Client: My target is a YCII-related domain-containing protein from the Terrabacteria group: MLFMLIVKASKNSESGNFPDVNLIEAMNKYNENLINSGVRIMAKGLKPSSNGIRISYLKPGEKPVVTEGPFEEIQELIAGFIVIDVKSREEAIKWAMEMPDPQGYGEGQIELREFF

My starting nanobody is: QVQLQESGGGLVQPGSSLRLSCAASGFTFSEEDMHWVRQAPGKGPEWVSSINPKGTSINYATSVKGRFSISRDNPSKTLYLQMNSLRPEDSAVYYCAAGSLYFSPVGFSDYDYRGQGTQVTVSS

Predicted structure:
């Protein structure tokens, strides 16, 4: 079963500032555990939304509107993701719960979503 | 095509210094987080250091902090690692990588890292 662990953005990730070294090392260990367990398919970080564009379909039949970042609703933005292949939804939740706070100090949010 | 080519490794004695270089092409170097990762024989990859595009955010692994210095020259698309006070435990193949620190730095399979690496051997 394929799931995506979606890591939401923070002010630090949107400004290009690195997290504390303890968080970096904790996330490295978490990723090693995923790899050694054979469940990690892919992991990617995204650039800040200042490098992004939105293409919005605001009216039927009209050309979409292109908006350049940065975007303001930071907690709705994605900083990165991990794709896992697990035996059950319960296993996916277990891995999600084991992730360190990916933005640090109670600022992080992850969203667990299943692939079709 | 993203290409990363490491150089500057060698055989040195403990306490020596080396400067590693990484020549980059095939992507917008000035917009990427850049990293050094090392791998000793029979061990998994170990994150060493990272630098953001502007050089305003820099981190080091606890094992190298105070001895190693990362830098970048965006006009020449080159990443550097100055390694001082080298120890036998620093012996590894050193690789440069591009990508987000949050999810990528430990996995060679995470694709932003294609070089052969450069061997650093510290022995008496």
């Amino acid at each position: 079963m394929l799931f995506m662990l979606i890591v939401k953005a923070s002010k630090n990730s949107e400004s290009g500032n690195f997290p504390d070294v303890n968080l970096i090392e904790a996330m490295n260990k978490y990723n090693e555990n995923l790899i050694n367990s054979g469940v990690r398919i892919m992991a990617k970080g995204l650039k800040p939304s200042s490098n992004g564009i939105r293409i919005s379909y605001l009216k039927p039949g009209e050309k979409p509107v292109v908006t350049e970042g940065p975007f303001e609703e930071i907690q709705e933005l994605i900083a990165g993701f991990i794709v896992i292949d697990v035996k059950s939804r319960e296993e996916a939740i277990k891995w999600a719960m084991e992730m360190p706070d990916p933005q640090g100090y109670g600022e992080g949010q992850i969203e667990l979503r299943e692939f079709f | 095509q993203v290409q990363l080519q490491e150089s500057g490794g060698g055989l040195v004695q403990p306490g020596s210094s080396l400067r590693l270089s990484c020549a980059a092409s095939g992507f917008t170097f000035s917009e990427e987080d850049m990293h050094w990762v090392r791998q000793a024989p029979g061990k998994g990859p170990e994150w060493v250091s990272s630098i953001n595009p502007k050089g305003t955010s820099i981190n080091y692994a606890t094992s190298v902090k105070g001895r190693f210095s990362i830098s970048r020259d965006n006009p020449s698309k080159t990443l550097y690692l100055q390694m001082n006070s080298l120890r036998p435990e620093d012996s590894a193949v050193y690789y440069c990588a591009a990508g987000s620190l949050y999810f990528s730095p430990v996995g060679f399979s995470d694709y932003d890292y294609r070089g052969q690496g450069t061997q650093v051997t510290v022995s008496s």

How does it sit?

Consultant: Every structure and binding outcome here is computed, not measured. Numbering is sequential along each chain. The binder's D33, S50, N52 and S57 surround target F18, while S57 and N59 hydrogen-bond to that loop's backbone. Framework W47 and T62 meet a target helix. In CDR3, F103 lies against the target's strands. Binder E32, D110 and D112 form salt bridges with target K47, R40 and K44, respectively. This design is the template until a better mutant replaces it.

Client: Is I51→Y + N52→Q + Y102→F + Y111→V expected to keep, gain or lose binding?

Consultant: Likely to keep it, so the template stays. Binder Q52 still rests on target F18, while F102, lacking the hydroxyl, loses the hydrogen bond to target Q103. The pose shifts, and neither Y51 nor V111 holds the target.

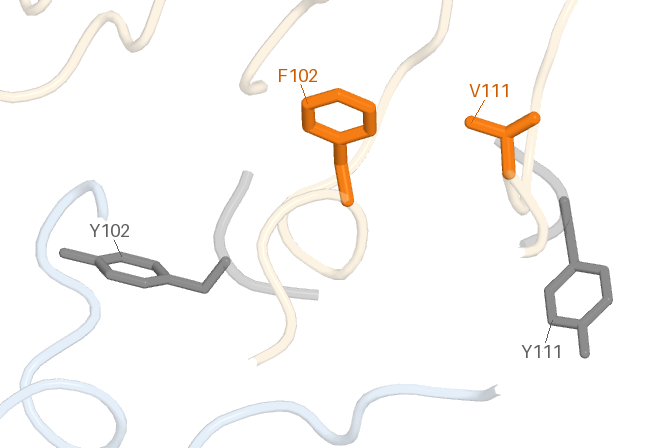
Y102→F + Y111→V, template overlaid on the new pose, with old side chains gray, new ones orange and no target residue (otherwise blue) near enough to draw. Here and below, any dashes link polar atoms that lie close in one sampled model; the description keeps to bonds found in a majority of the models.

Client: Would ordering S100→Q + L101→K + Y102→M give me a better binder?

Consultant: No, a worse one is predicted. These positions let go of target G45, F18, I24, P19 and Q103, and the pose shifts. Lysine may suit the hydrophobic patch poorly, but its effect isn't isolated.

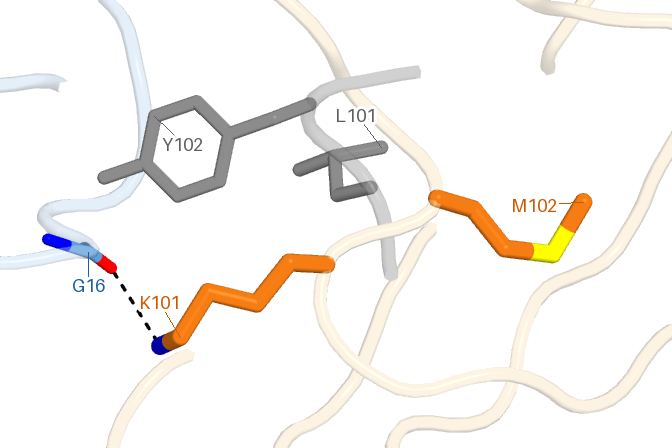
Y102→M + L101→K near target G16, template overlaid on the new pose.

Client: How should S104→F + S109→L rank against the template?

Consultant: Level in predicted binding. Binder F104 only grazes target M27, and position 109 stays out of contact. The pose shifts and some contacts go, including the salt bridge to target K47, without evident cost.

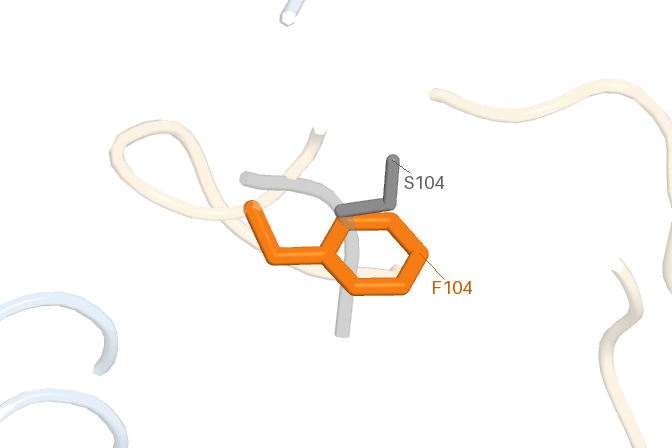
S104→F, template overlaid on the new pose, with no target residue near enough to draw.

Client: Is E31→D + F103→Y + G107→R a help, a hindrance or neither?

Consultant: A predicted help, and this mutant becomes the template. Binder R107 reaches target I35, where glycine offers no side chain. Y103 keeps an aromatic ring on target V7, G45 and G80, while binder D31 remains peripheral. The arginine's reach is a plausible contributor, though the three mutations can't be separated.

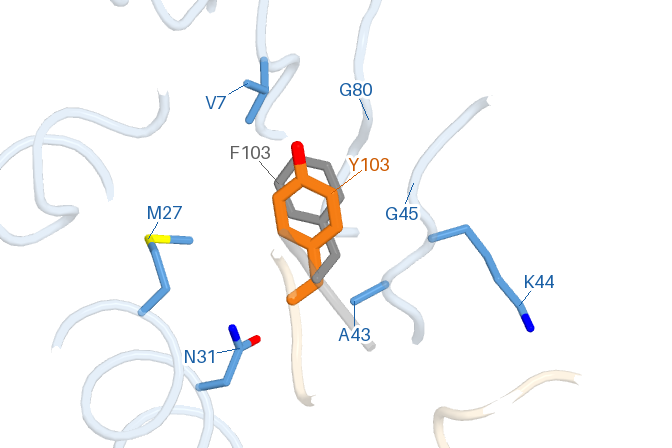
F103→Y among target V7, K44, G45 and G80.

Client: How does N52→W + N59→V + Y103→T alter the interaction?

Consultant: The modelled interaction is greatly diminished. The binder's two asparagines give up hydrogen bonds to the backbone of target G16 and P19, and their replacements offer only packing. Threonine at 103 scarcely reaches the surface that tyrosine covers. Either loss could matter.

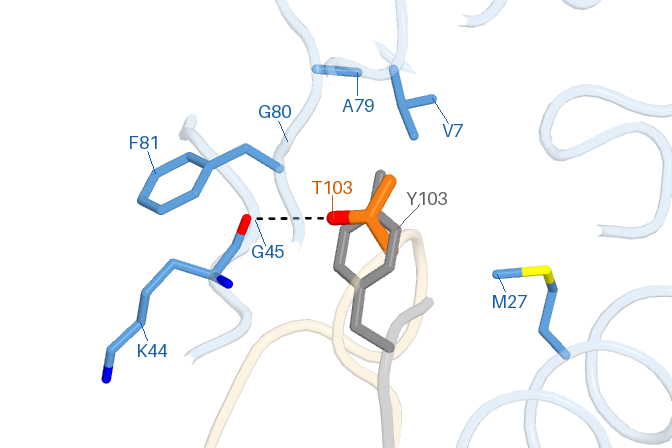
Y103→T beside target V7, G45, A79 and G80.

Client: What does S57→Y + P105→D + R107→A do to recognition of the target?

Consultant: Predicted recognition suffers badly. No reliable pose emerges, so the new contacts are unknown. The mutant removes the serine bonded to target F18's backbone and the arginine lying on target I35, which may explain it.

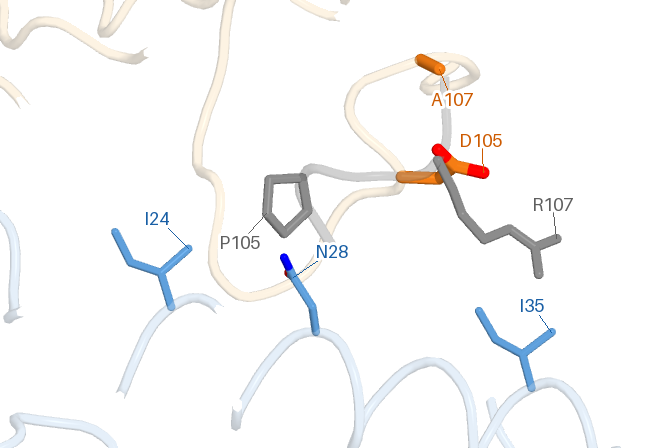
P105→D + R107→A overlaid on the template's pose, with target I24, N28 and I35.

Client: Should S50→R + L101→I + S104→F keep, gain or lose binding?

Consultant: It is expected to lose binding. Binder R50 still meets target F18, but I101 only brushes it and D33 leaves it. F104 adds little. Arginine may crowd the binder's cradle for that ring.

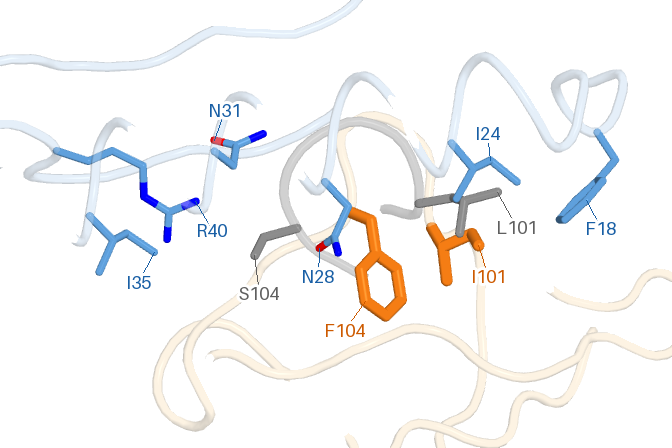
S104→F + L101→I with target F18, I24, N28 and N31.

Client: Would N52→H + I58→T + N59→W + S104→Y be a better binder to order?

Consultant: No, it is modelled as worse. The pose shifts, and binder positions 52, 57 and 59 all lose their hydrogen bonds to the target loop's backbone. W59 settles against target F18, apparently a poor exchange, while T58 and Y104 find no lasting partner.

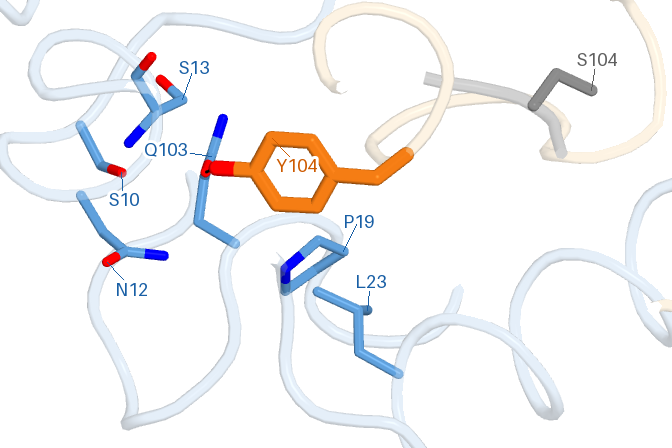
S104→Y with target S13, P19, L23 and Q103, template overlaid on the new pose.

Client: Where does I58→N + N59→D rank?

Consultant: Far below the template in the predictions, with no trustworthy pose to inspect. In the template, binder I58 hardly meets the target, whereas N59 bonds to target P19's backbone and touches target I24. Aspartate cannot donate that hydrogen bond and brings charge near target D20, so I suspect it, without excluding I58→N.

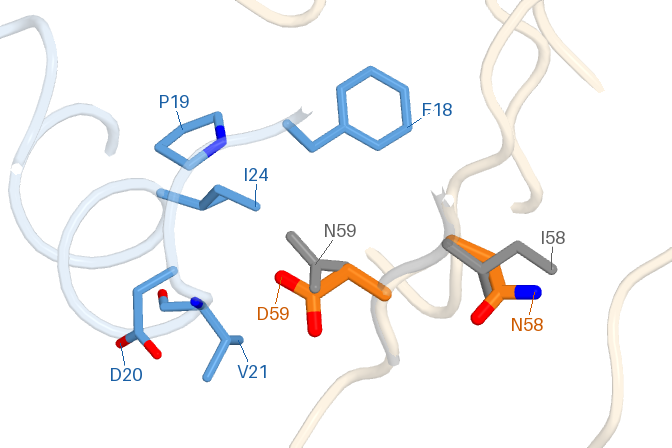
N59→D + I58→N overlaid on the template's pose, with target F18, P19, D20 and I24.

Client: What is your verdict on D31→L + L101→G?

Consultant: Neither help nor hindrance, as computed, so the template stays. Binder position 31 remains at the rim. Glycine at 101 abandons target F18 and I24, while binder V106 picks up target N31 and I35, perhaps compensating. Leucine at 101 looks dispensable.

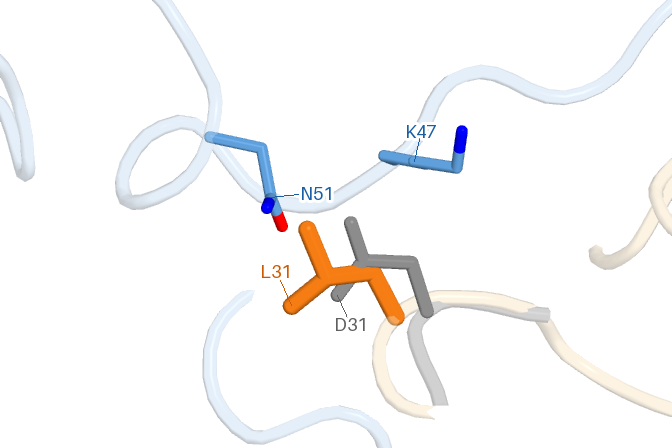
D31→L beside target K47 and N51.

Client: State how L101→V + Y102→L + S104→G + V106→T alters the interaction.

Consultant: The predicted interaction is enhanced, making this the template. The pose shifts: V101 leaves target F18 and I24, and L102 trades target P19 for V7, G80 and I82, a nonpolar surface suited to leucine. G104's backbone bonds to target N28, T106's hydroxyl to target E32, and S100's backbone to target G45. Glycine's flexibility may permit this rearrangement.

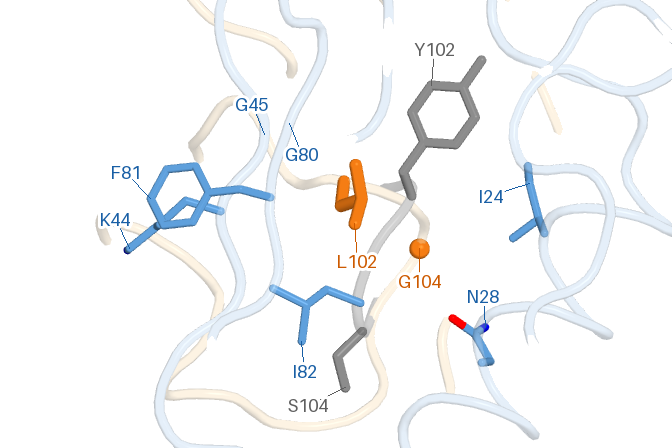
Y102→L + S104→G with target N28, G45, G80 and I82.

Client: How does P105→S + F108→L affect recognition?

Consultant: Recognition is predicted to improve, and both mutations join the template. Their own contacts don't explain it: position 105 still skims target N28, and 108 stays clear. Elsewhere, binder S57, N59 and S100 gain packing with target F18, V21 and K44, while L102 leaves target V7, G80 and I82. The effect may be indirect, through loop shape.

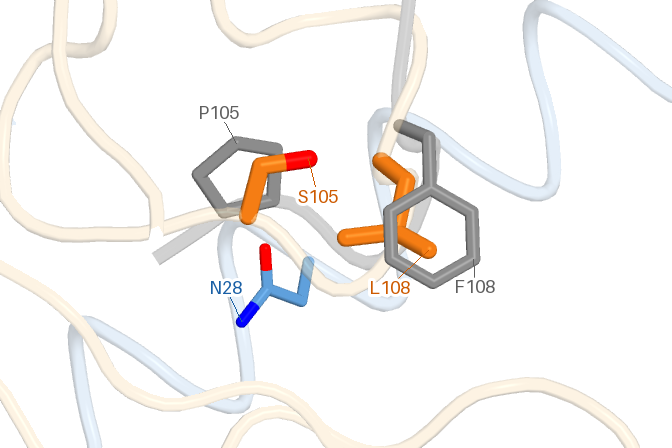
P105→S + F108→L with target N28.

Client: Do you expect D33→S + S100→D + G104→D + R107→D to keep, gain or lose binding?

Consultant: I expect it to lose a great deal. The template's R107 pairs with target E32 and leans on target I35; D107 pairs with target R40 instead. The pose shifts, position 100 loses its backbone bond to target G45, and Y103 leaves target P19 and I24. The added negative charge may pull CDR3 out of place.

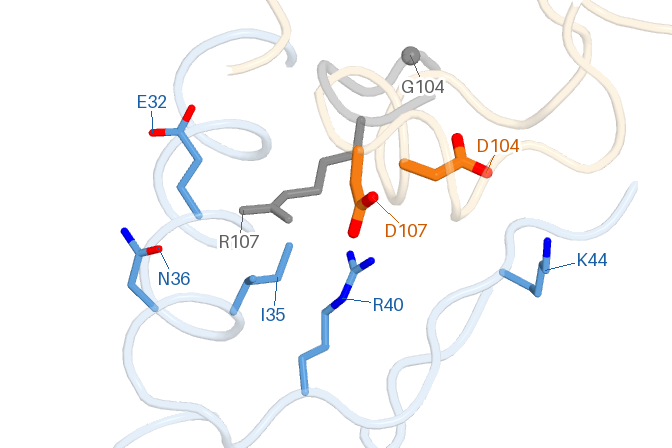
R107→D + G104→D with target E32, I35, R40 and K44.

Client: Would V101→M + L102→G + S105→P + T106→V get me a better binder?

Consultant: No, a far worse one by prediction. M101 reaches target F18 and I24, and V106 spreads along the target helix, but valine cannot keep the hydrogen bond to target E32. G102 gives up target A79, and binder N52 loses its bond to target G16. The extra hydrophobic contact apparently doesn't make up for these losses.

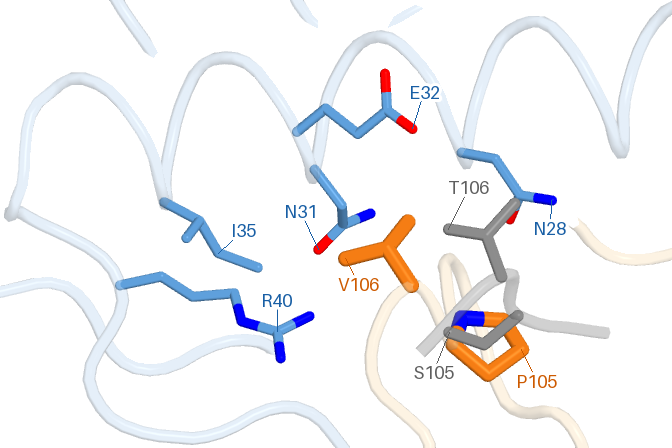
T106→V + S105→P beside target N28, N31, E32 and I35.

Client: How would you rank L102→F + S105→R?

Consultant: Below the template in computed binding. F102 adds contact with target V7, and R105's backbone bonds to target N28. However, binder S100 loses its backbone bond to target G45, and Y103 leaves target P19. The larger side chains may displace their neighbours.

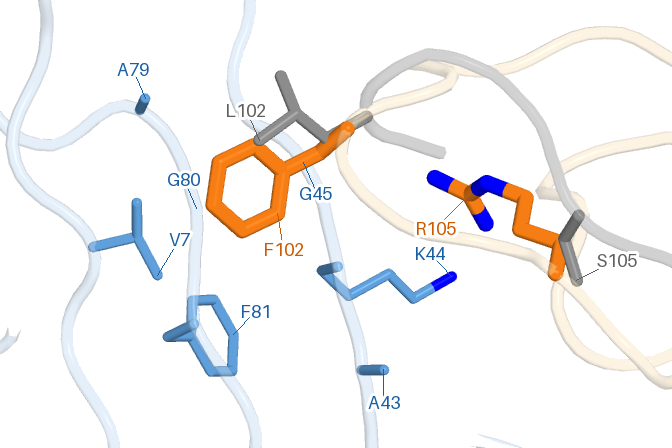
L102→F + S105→R with target V7, K44, G45 and A79.

Client: Does D31→E + L102→Y + S105→L help or hinder?

Consultant: It is predicted to hinder. Binder E31 stays peripheral, Y102 slips off target A79, and L105 gains target A43 and a backbone bond to target N28. Meanwhile Y103 moves away from target P19 and I24, again suggesting that bulk here rearranges the loop.

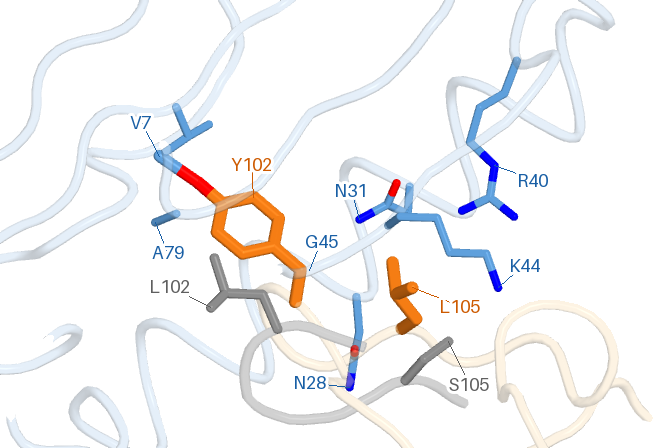
L102→Y + S105→L with target V7, N28, G45 and A79.

Client: What happens to recognition with D31→G + Y103→N + R107→H + D112→N?

Consultant: Modelled recognition suffers severely. N103 retains target P19 but loses target F18, I24 and the hydrogen bond to Q103. Binder H107 and N112 forfeit salt bridges to target E32 and K44, while position 31 has little to lose. Ring packing and charge pairing vanish together, so neither takes sole blame.

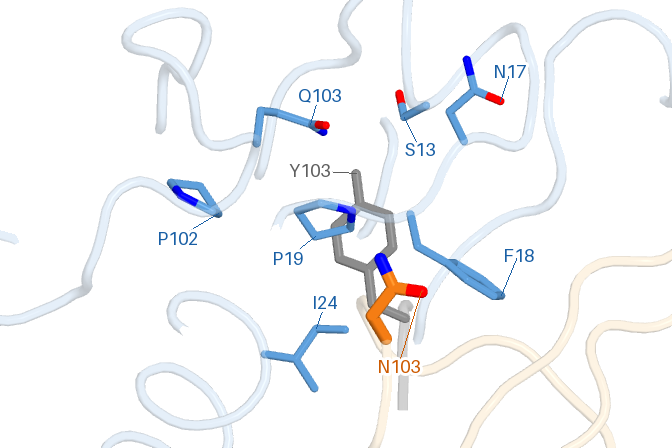
Y103→N among target F18, P19, I24 and Q103.

Client: Which design comes out best overall?

Consultant: The one carrying E31→D + L101→V + Y102→L + F103→Y + S104→G + P105→S + V106→T + G107→R + F108→L. Its predicted binding is far better than the start's, and its interface is confidently modelled.

Its sequence is: QVQLQESGGGLVQPGSSLRLSCAASGFTFSDEDMHWVRQAPGKGPEWVSSINPKGTSINYATSVKGRFSISRDNPSKTLYLQMNSLRPEDSAVYYCAAGSVLYGSTRLSDYDYRGQGTQVTVSS

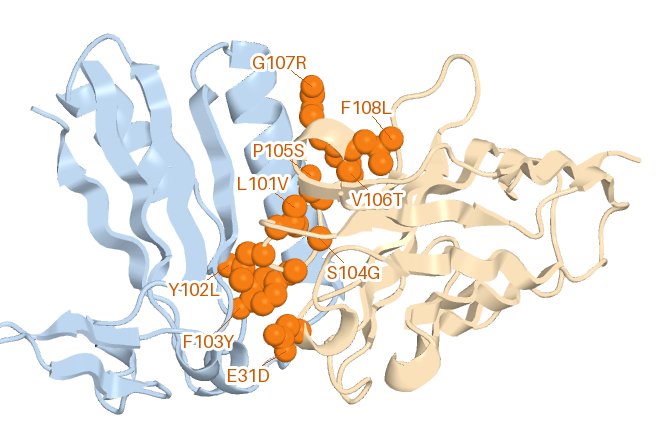
The final complex, target pale blue and binder pale orange, with side chains that differ from the start as orange spheres.

Client: So what does this target want from a binder?

Consultant: The predictions favor compact polar residues at binder 33, 50, 52 and 57 around target F18, with N52, S57 and N59 bonding to that loop's backbone and W47 covering target V21 and I24.

In CDR3, they favor an aromatic at 103, where tyrosine ends up on target F18, P19 and I24, and leucine at 102 against target A79. Small residues at 100, 104 and 105 seem to help the loop settle. Binder T106 and R107 offer a hydroxyl and a positive charge to target E32, while the binder's acidic E32, D110 and D112 match target K47, R40 and K44. Binder positions 31 and 101 are more forgiving.

Because the mutations come in groups, these preferences are inferences. They argue against replacing binder N59, shrinking 103, enlarging 102 and 105 together, adding acids across 100 to 107, or trading hydrogen bonds for hydrophobic bulk.